# Fitting a minibinder to the helices of a Desulfosarcina phasin domain protein

The chemical problem at this site was how to cover a long, mostly helical surface that mixed aromatic and aliphatic side chains with scattered polar ones. The target was a phasin domain-containing protein from Desulfosarcina, and the binder was an 88-residue minibinder that faced it with helix 1, helix 3 and the loop leading into helix 3.

Target sequence: MDQKQMFKHMVDFNQVVFYNFFQALTLFQSQIERIANSAIDQADWIPDESLKAIELWDKSFKAACGHFRSNVDQSYEQIKKYFSG

Starting binder: SSQAERNAQILQQFVEIIEEIIDRLARRRRRRRANPEVTEEDEELDAEIDDLLERAERLLAEASFPEEILEQLQRLLAIFREAYRALQ

This is the structural model for those sequences.
């Protein structure tokens, strides 16, 4: 295995490790949704304004995670393309 | 690798603190509905909420989250701070 192939394997491994962090973010979001839904079922402890803010936050968090992942994906593709030539 | 593992651990600790905050807010709300007069137990509960919010902020300050992710987690804390203010 030459130096170029070894570097590509290291990049692929690093990419896998990085995507495990994104999996943790997805789990985190699911846990927040579960916790919030459970709290809502316990009656009116959350003001309507705060509940709306949590719903908007959920969408904004998903968008932020998606934007960051897309940028990382693009960066890894550029690195891999460079070493394909 | 170790940084990604540390960030995952901080996320888990953050979830646990959020769960504790929500539990205290729910208890504070139910107590306010049952008795509008503030008691020593209410003051202790408020002190616990303040401590939990501060601990959550310290966790985020220790993390190495991407800026965009950090901003969203700080916004989540701000939402709970506003909900807490509404109960006082």
């Amino acid at each position: 295995m030459d130096q170029k192939q070894m570097f590509k394997h290291m990049v692929d491994f690093n990419q896998v490790v990085f995507y495990n962090f994104f999996q943790a973010l997805t789990l985190f979001q699911s846990q927040i949704e579960r916790i919030a839904n459970s709290a809502i079922d316990q009656a009116d402890w959350i003001p309507d304004e705060s509940l709306k803010a949590i719903e908007l936050w959920d969408k904004s968090f998903k968008a932020a995670c998606g934007h960051f992942r897309s940028n990382v994906d693009q960066s890894y593709e550029q690195i891999k393309k460079y070493f394909s030539g | 690798s170790s940084q990604a593992e540390r960030n995952a651990q901080i996320l888990q600790q953050f979830v646990e603190i959020i769960e504790e905050i929500i539990d205290r807010l729910a208890r504070r709300r139910r107590r306010r509905r049952a008795n509008p007069e503030v008691t020593e137990e209410d003051e202790e509960l408020d002190a616990e909420i303040d401590d939990l919010l501060e601990r959550a902020e310290r966790l985020l300050a220790e993390a190495s989250f991407p800026e965009e992710i950090l901003e969203q987690l700080q916004r989540l804390l701000a939402i709970f701070r506003e909900a807490y203010r509404a109960l006082q």

All structures and binding effects described here were computed, and none was measured. Each trial applied its swaps to the best design so far.

## The two contact helices and the loop

The first trial combined p.Leu11Gln, p.Arg33Gln and p.Phe80Ile, which, going by the model, likely left binding about the same. In binder helix 1, Leu11 had rested against target Ala24, Leu25 and Phe28, whereas glutamine reached only Phe28. Binder position 33 lost a glancing touch on target Ala43, and position 80 in helix 3 let go of target Ile54. The contacts did not explain why these losses were tolerated, and the swaps were not kept.

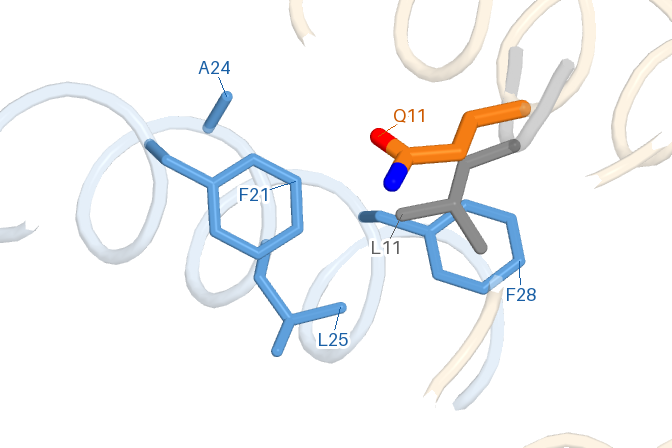
The p.Leu11Gln swap, with the old side chain in gray, the new one in orange, and target Phe21, Ala24, Leu25 and Phe28 in blue. Each close-up shows one of several predicted models, with close polar atoms joined by dashes; only those that persist from model to model count as bonds in the text.

A variant carrying p.Glu68Pro, p.Gln72Glu and p.Leu73Phe was predicted to bind less strongly than the starting design. In binder helix 3, Glu72 preserved the glutamine's contacts, and Phe73 added target Phe61 to its contact with target Phe28. Pro68, however, lost the glutamate's contact with target Ala64. Proline may have disturbed the helix, or the larger ring may have crowded the interface.

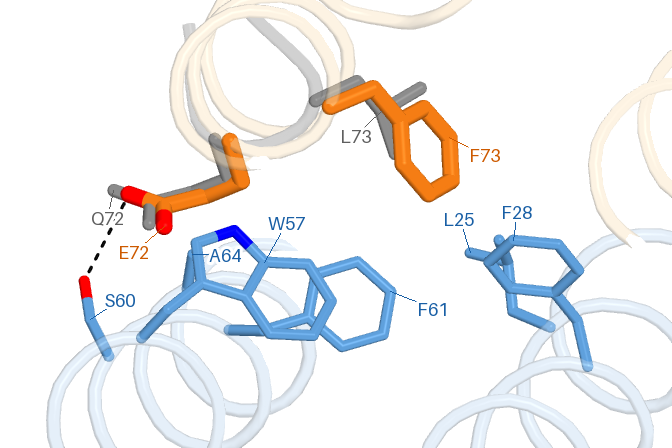
The p.Gln72Glu and p.Leu73Phe swaps beside target Phe28, Trp57, Ser60 and Phe61.

Within the binder, p.Phe14Leu with p.Pro66Leu decreased predicted affinity. Position 14 in helix 1 met target Phe28 with either side chain. In the loop, binder Pro66 had touched both Phe21 and Phe68 of the target, while leucine retained only Phe68. Proline stiffens a loop and stacks well against aromatic rings, so its loss was a plausible cause, though it was not tested alone.

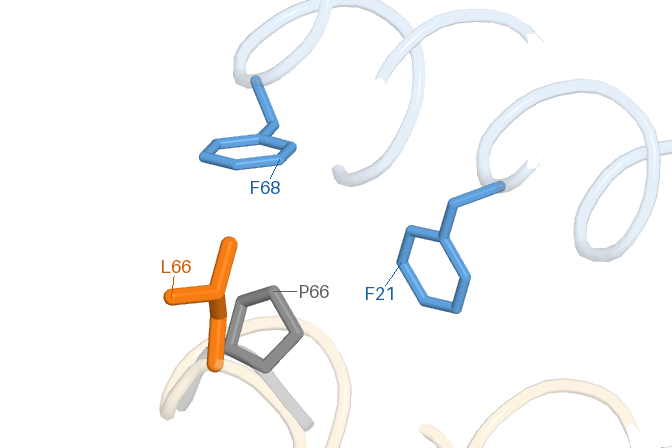
The p.Pro66Leu swap with target Phe21 and Phe68.

With p.Glu19Val and p.Arg30Phe, modelled target engagement was comparable to the best design so far. Binder Glu19 had leaned on target Ile35, which the shorter valine only grazed, and neither residue at binder position 30 held a steady contact. Making helix 1 greasier apparently achieved little when the new side chains did not settle onto the target.

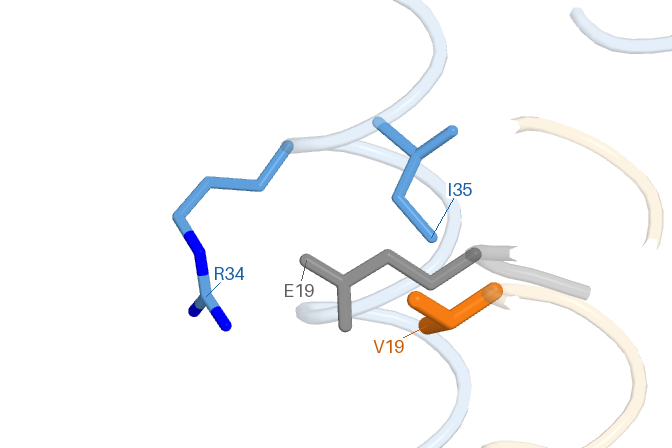
The p.Glu19Val swap near target Arg34 and Ile35.

According to the model, p.Leu76Glu together with p.Ile79Leu likely diminished binding by a large margin. In binder helix 3, Leu76 had sat against target Ile32 and Trp57, and Ile79 against target Ala53, Ile54 and Trp57. The variant could not be placed reliably on the target, so there were no new contacts to inspect. The cost of burying a carboxylate in this nonpolar patch was the likeliest explanation, although the altered branching at position 79 could have contributed.

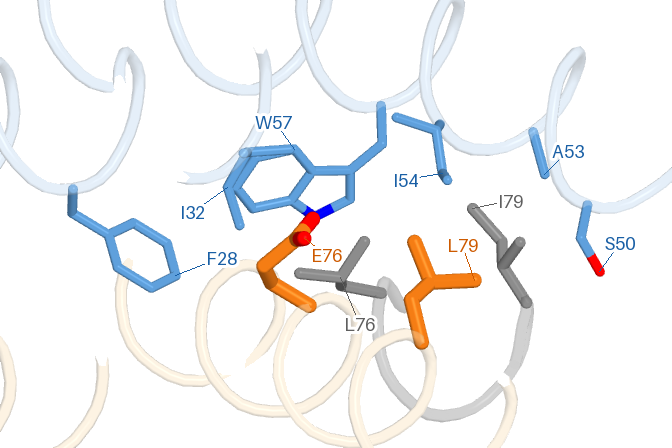
The p.Leu76Glu and p.Ile79Leu swaps with target Ile32, Ala53, Ile54 and Trp57.

The variant with p.Leu11Phe, p.Phe14Leu and p.Arg29Lys was expected to bind about as strongly as the starting design. Binder Phe11 kept the leucine's partners and added target Phe21, while binder Leu14 only brushed target Phe28. At binder position 29, lysine moved the hydrogen bond from the backbone of target Asp44 to that of Trp45 and lay against target Ile46. Binder Leu25 and Ala26 lost their contact with that tryptophan, so gains and losses may have cancelled.

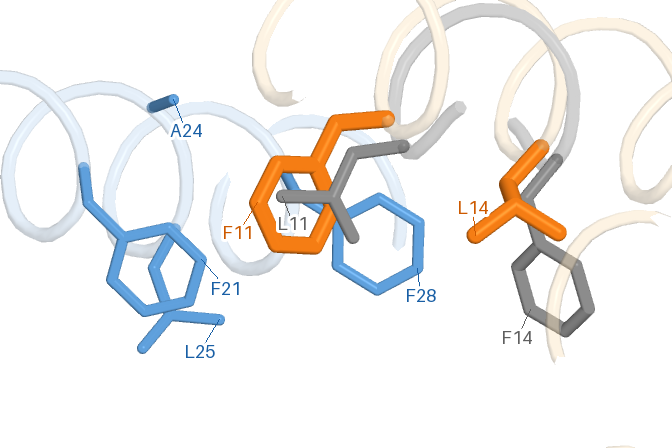
The p.Leu11Phe and p.Phe14Leu swaps beside target Phe21, Ala24, Leu25 and Phe28.

Introducing p.Glu19Ile and p.Glu68Leu lowered the computed affinity. Binder Ile19 still met target Ile35, and binder position 68 shifted from target Ala64 to His67. Both swaps replaced a charge with hydrocarbon, but these modest contact changes did not explain the decline. The starting design remained the best so far.

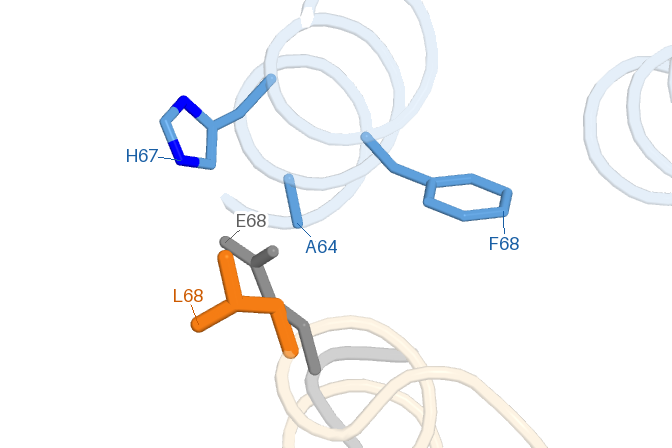
The p.Glu68Leu swap near target Ala64, His67 and Phe68.

## The target-facing side of helix 1

The predicted effect of p.Phe14Leu with p.Ile22Val was improved target engagement, and this became the best design so far. Both side chains shrank without changing partners: binder Leu14 lay against target Phe28, and binder Val22 against target Ile35 and Trp45. Smaller nonpolar residues may have let the helix settle more comfortably, although no new contact accounted for the gain. Neither swap was tested alone, and both were carried forward.

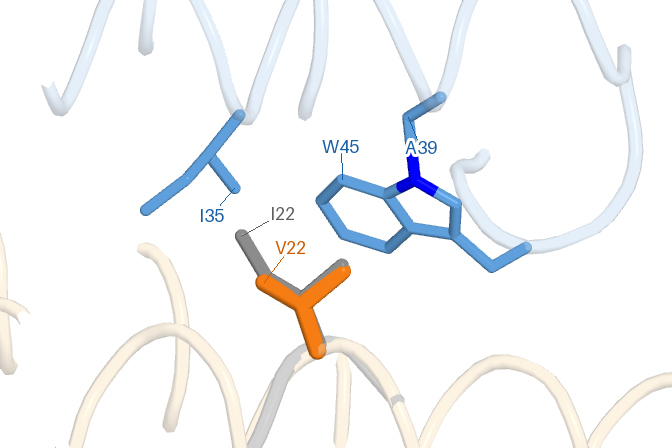
The p.Ile22Val swap with target Ile35, Ala39 and Trp45.

From what the model said, p.Leu11Arg with p.Arg29Leu likely weakened binding relative to that new best. Binder Arg11 retained target Phe28 but lost Ala24 and Leu25, and binder Asn7 and Phe65 both came away from target Phe21. Binder Leu29 still touched target Trp45 but could not make arginine's hydrogen bond to the target Asp44 backbone. Since glutamine had been tolerated at position 11, arginine's charge or length seemed a likelier problem there than polarity alone.

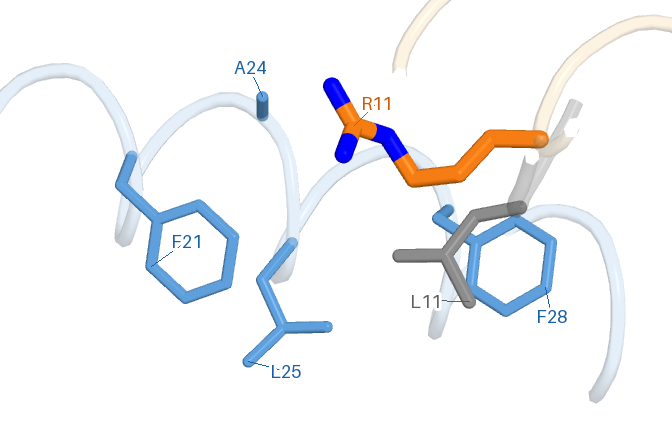
The p.Leu11Arg swap beside target Phe21, Ala24, Leu25 and Phe28.

When p.Asn7Leu, p.Leu11Ile and p.Val15Gln were assessed together, the variant was predicted to bind about as strongly as the best design so far. Binder Leu7 stayed on target Phe21, and binder Gln15 on target Phe28 and Gln31. Binder Ile11 lost target Ala24 but held Leu25 and Phe28. Much the same surface remained covered, which may have been why little changed. The swaps were set aside.

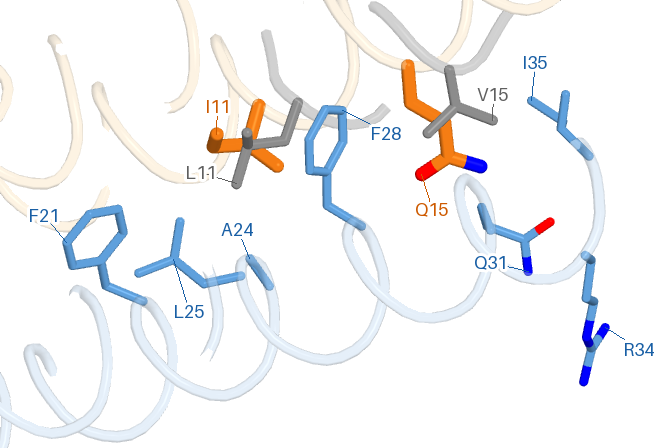
The p.Leu11Ile and p.Val15Gln swaps with target Ala24, Leu25, Phe28 and Gln31.

## Helix 3 and the ends of helix 1

In binder helix 3, p.Glu68Arg with p.Gln72Glu did not appreciably alter predicted affinity. In the best design so far, binder Glu68 hydrogen-bonded to target His67; arginine gave up that bond but lay against target Ala64 and His67. Binder Glu72 kept its backbone hydrogen bond to target Trp57 and gained a hydrogen bond to target Ser60. These positions seemed to accept long polar side chains without demanding a particular charge.

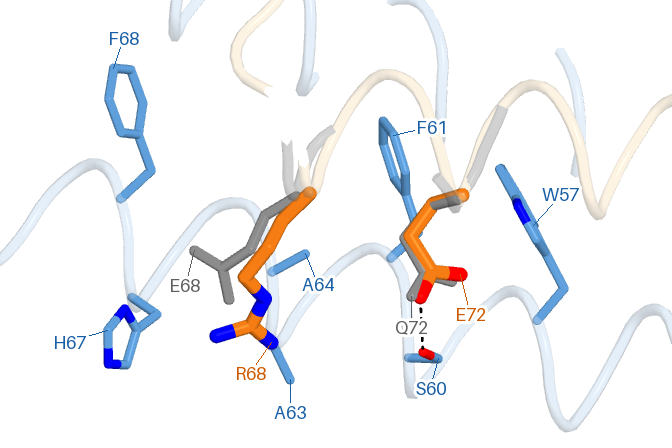
The p.Glu68Arg and p.Gln72Glu swaps near target Trp57, Ser60, Ala64 and His67.

For p.Arg29Gly with p.Arg33Lys, computed engagement was comparable to the best design so far. Binder Gly29 lost the hydrogen bond to the target Asp44 backbone and scarcely reached target Trp45. Binder Lys33 also lost a bond to that backbone but preserved the salt bridge to Asp44. Such hydrogen bonds were perhaps worth little, as often happens where water competes for them.

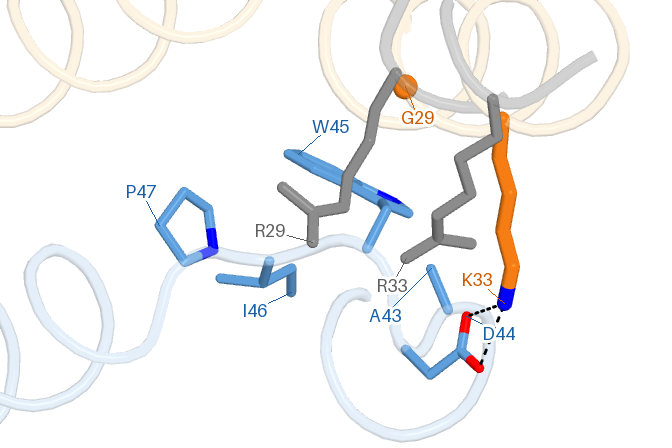
The p.Arg29Gly and p.Arg33Lys swaps beside target Asp44 and Trp45.

The model suggested that p.Phe65Tyr, p.Leu76Tyr and p.Phe80Met together had little effect on binding. Binder Tyr65 stayed on target Phe21, while binder Tyr76 kept target Ile32 and Trp57 and exchanged Phe28 for Ile54. Binder Met80 only skimmed target Ile54, where phenylalanine had met both Ile54 and Trp45. Position 76 apparently had room for a large uncharged ring, at least alongside a slimmer residue at 80.

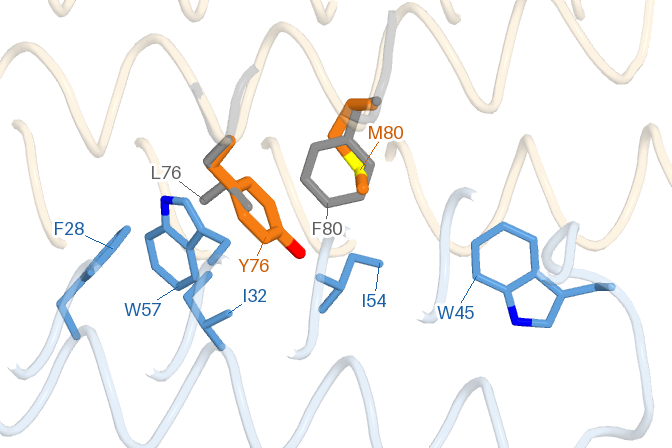
The p.Leu76Tyr and p.Phe80Met swaps with target Phe28, Ile32, Trp45, Ile54 and Trp57.

A variant combining p.Arg29Gly, p.Arg33Lys and p.Arg75Met was expected to bind about as well as the best design so far. Binder Gly29 and Lys33 behaved as before. In helix 3, binder Met75 settled against target Trp57, where arginine had only grazed Trp57 and Ser60. Set beside the earlier trial without methionine, this extra nonpolar contact brought no evident benefit, and the best design stayed unchanged.

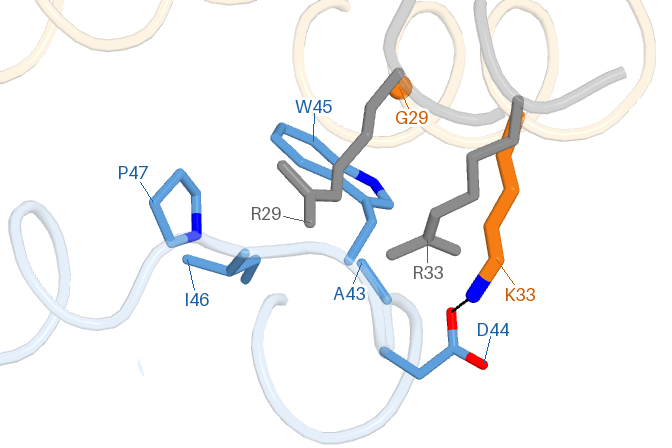
The p.Arg29Gly and p.Arg33Lys swaps along target Ala43 to Pro47.

Within helix 1, p.Ala8Val, p.Ala26Leu and p.Arg29Gly increased predicted affinity, and all three were carried forward. Binder Val8 rested on target Phe21 and Ala24, which alanine had hardly reached. Binder Leu26 kept target Trp45 and extended to Ala39. Binder Gly29 again gave up the hydrogen bond to target Asp44 and most contact with Trp45, while binder Arg30 moved onto that ring. Glycine had already appeared in neutral trials, so better filling at positions 8 and 26 was the likelier source of the gain, though their shares could not be separated.

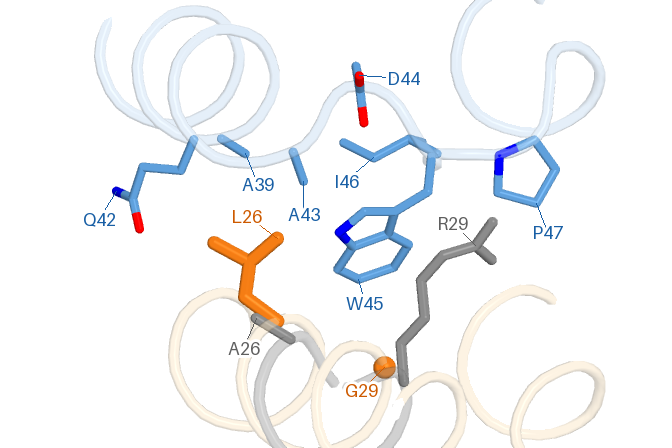
The p.Ala26Leu and p.Arg29Gly swaps near target Ala39, Asp44 and Trp45.

With p.Leu26Asp and p.Gln72Val, modelled engagement was reduced relative to the new best design. Binder Asp26 hydrogen-bonded to target Trp45 but lost leucine's packing against that ring and target Ala39. Binder Val72 retained the backbone hydrogen bond to target Trp57 and lay against Trp57, Ser60 and Phe61. Placing a charge on a nonpolar patch was the more obvious suspect, but valine's poor fit to helices could also have mattered.

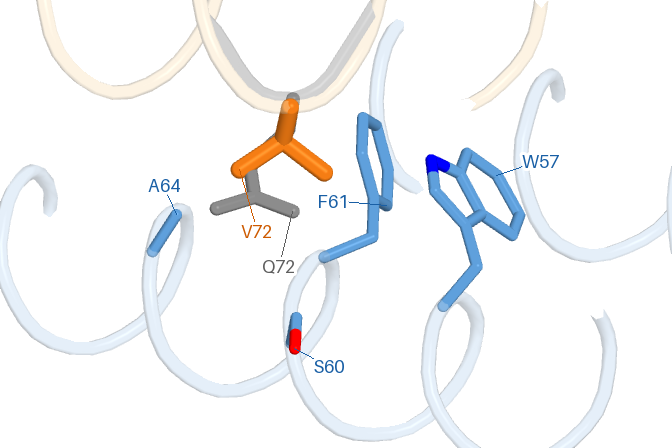
The p.Gln72Val swap with target Trp57, Ser60, Phe61 and Ala64.

Going by the model, p.Gln9Glu, p.Glu44Arg and p.Gln72Glu likely left binding about the same. Binder position 9 in helix 1 and position 44 in helix 2 made no lasting target contact before or after. Binder Glu72 kept the glutamine's contacts and again added a hydrogen bond to target Ser60, perhaps offset by the cost of taking a charged group out of water. None of these swaps was kept.

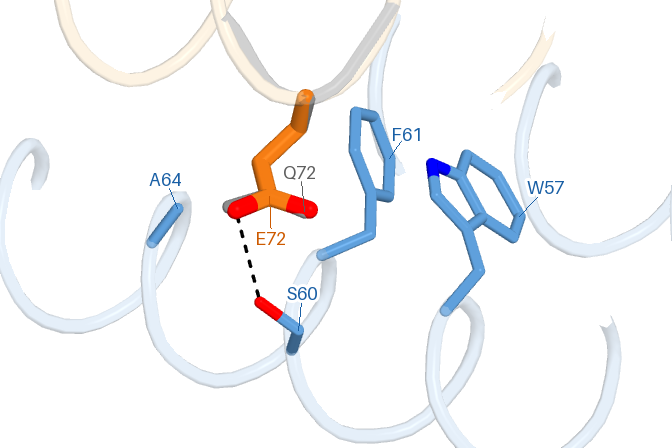
The p.Gln72Glu swap with target Trp57, Ser60, Phe61 and Ala64.

## The interface as a whole

The overall best design carried p.Ala8Val, p.Phe14Leu, p.Ile22Val, p.Ala26Leu and p.Arg29Gly, all in helix 1. It was predicted to bind far better than the starting design, with a confidently modelled interface.

Its sequence: SSQAERNVQILQQLVEIIEEIVDRLLRRGRRRRANPEVTEEDEELDAEIDDLLERAERLLAEASFPEEILEQLQRLLAIFREAYRALQ

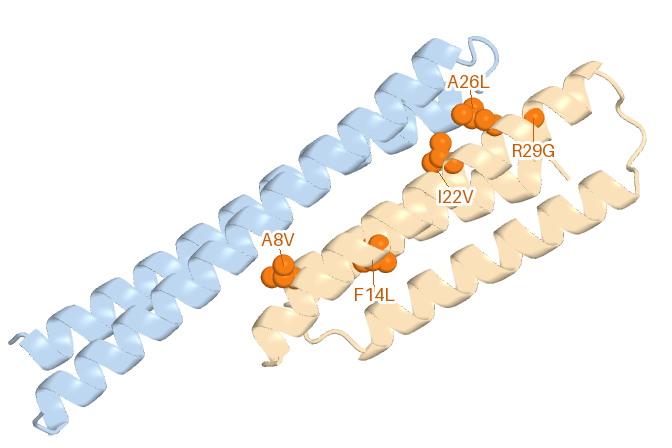
The whole final complex, with the target in pale blue, the binder in pale orange and the side chains that differ from the start as orange spheres.

The predictions favored a well-fitted nonpolar face on helix 1. Binder Val8, Leu11, Val15 and Ile18 covered the target patch formed by Phe21, Ala24, Leu25, Phe28 and Ile32, while binder Val22 and Leu26 continued onto target Ile35, Ala39 and Trp45. Fit seemed to matter more than bulk, since one gain came with smaller residues at 14 and 22 and the other with larger ones at 8 and 26.

Elsewhere on the binder, they favored keeping Pro66 against target Phe21 and Phe68, and nonpolar residues at 69, 73, 76 and 79, the last two beside target Trp57. Long polar side chains suited binder positions 68 and 72, whereas hydrogen bonds to the target Asp44 backbone appeared dispensable.

The changes to avoid, each seen only alongside other swaps, were a charge at binder position 11, 26 or especially 76, loss of Pro66, and proline or leucine at 68. An added hydrogen bond or hydrophobic contact was often not enough to improve predicted binding; both gains came in trials that resized nonpolar side chains already facing the target.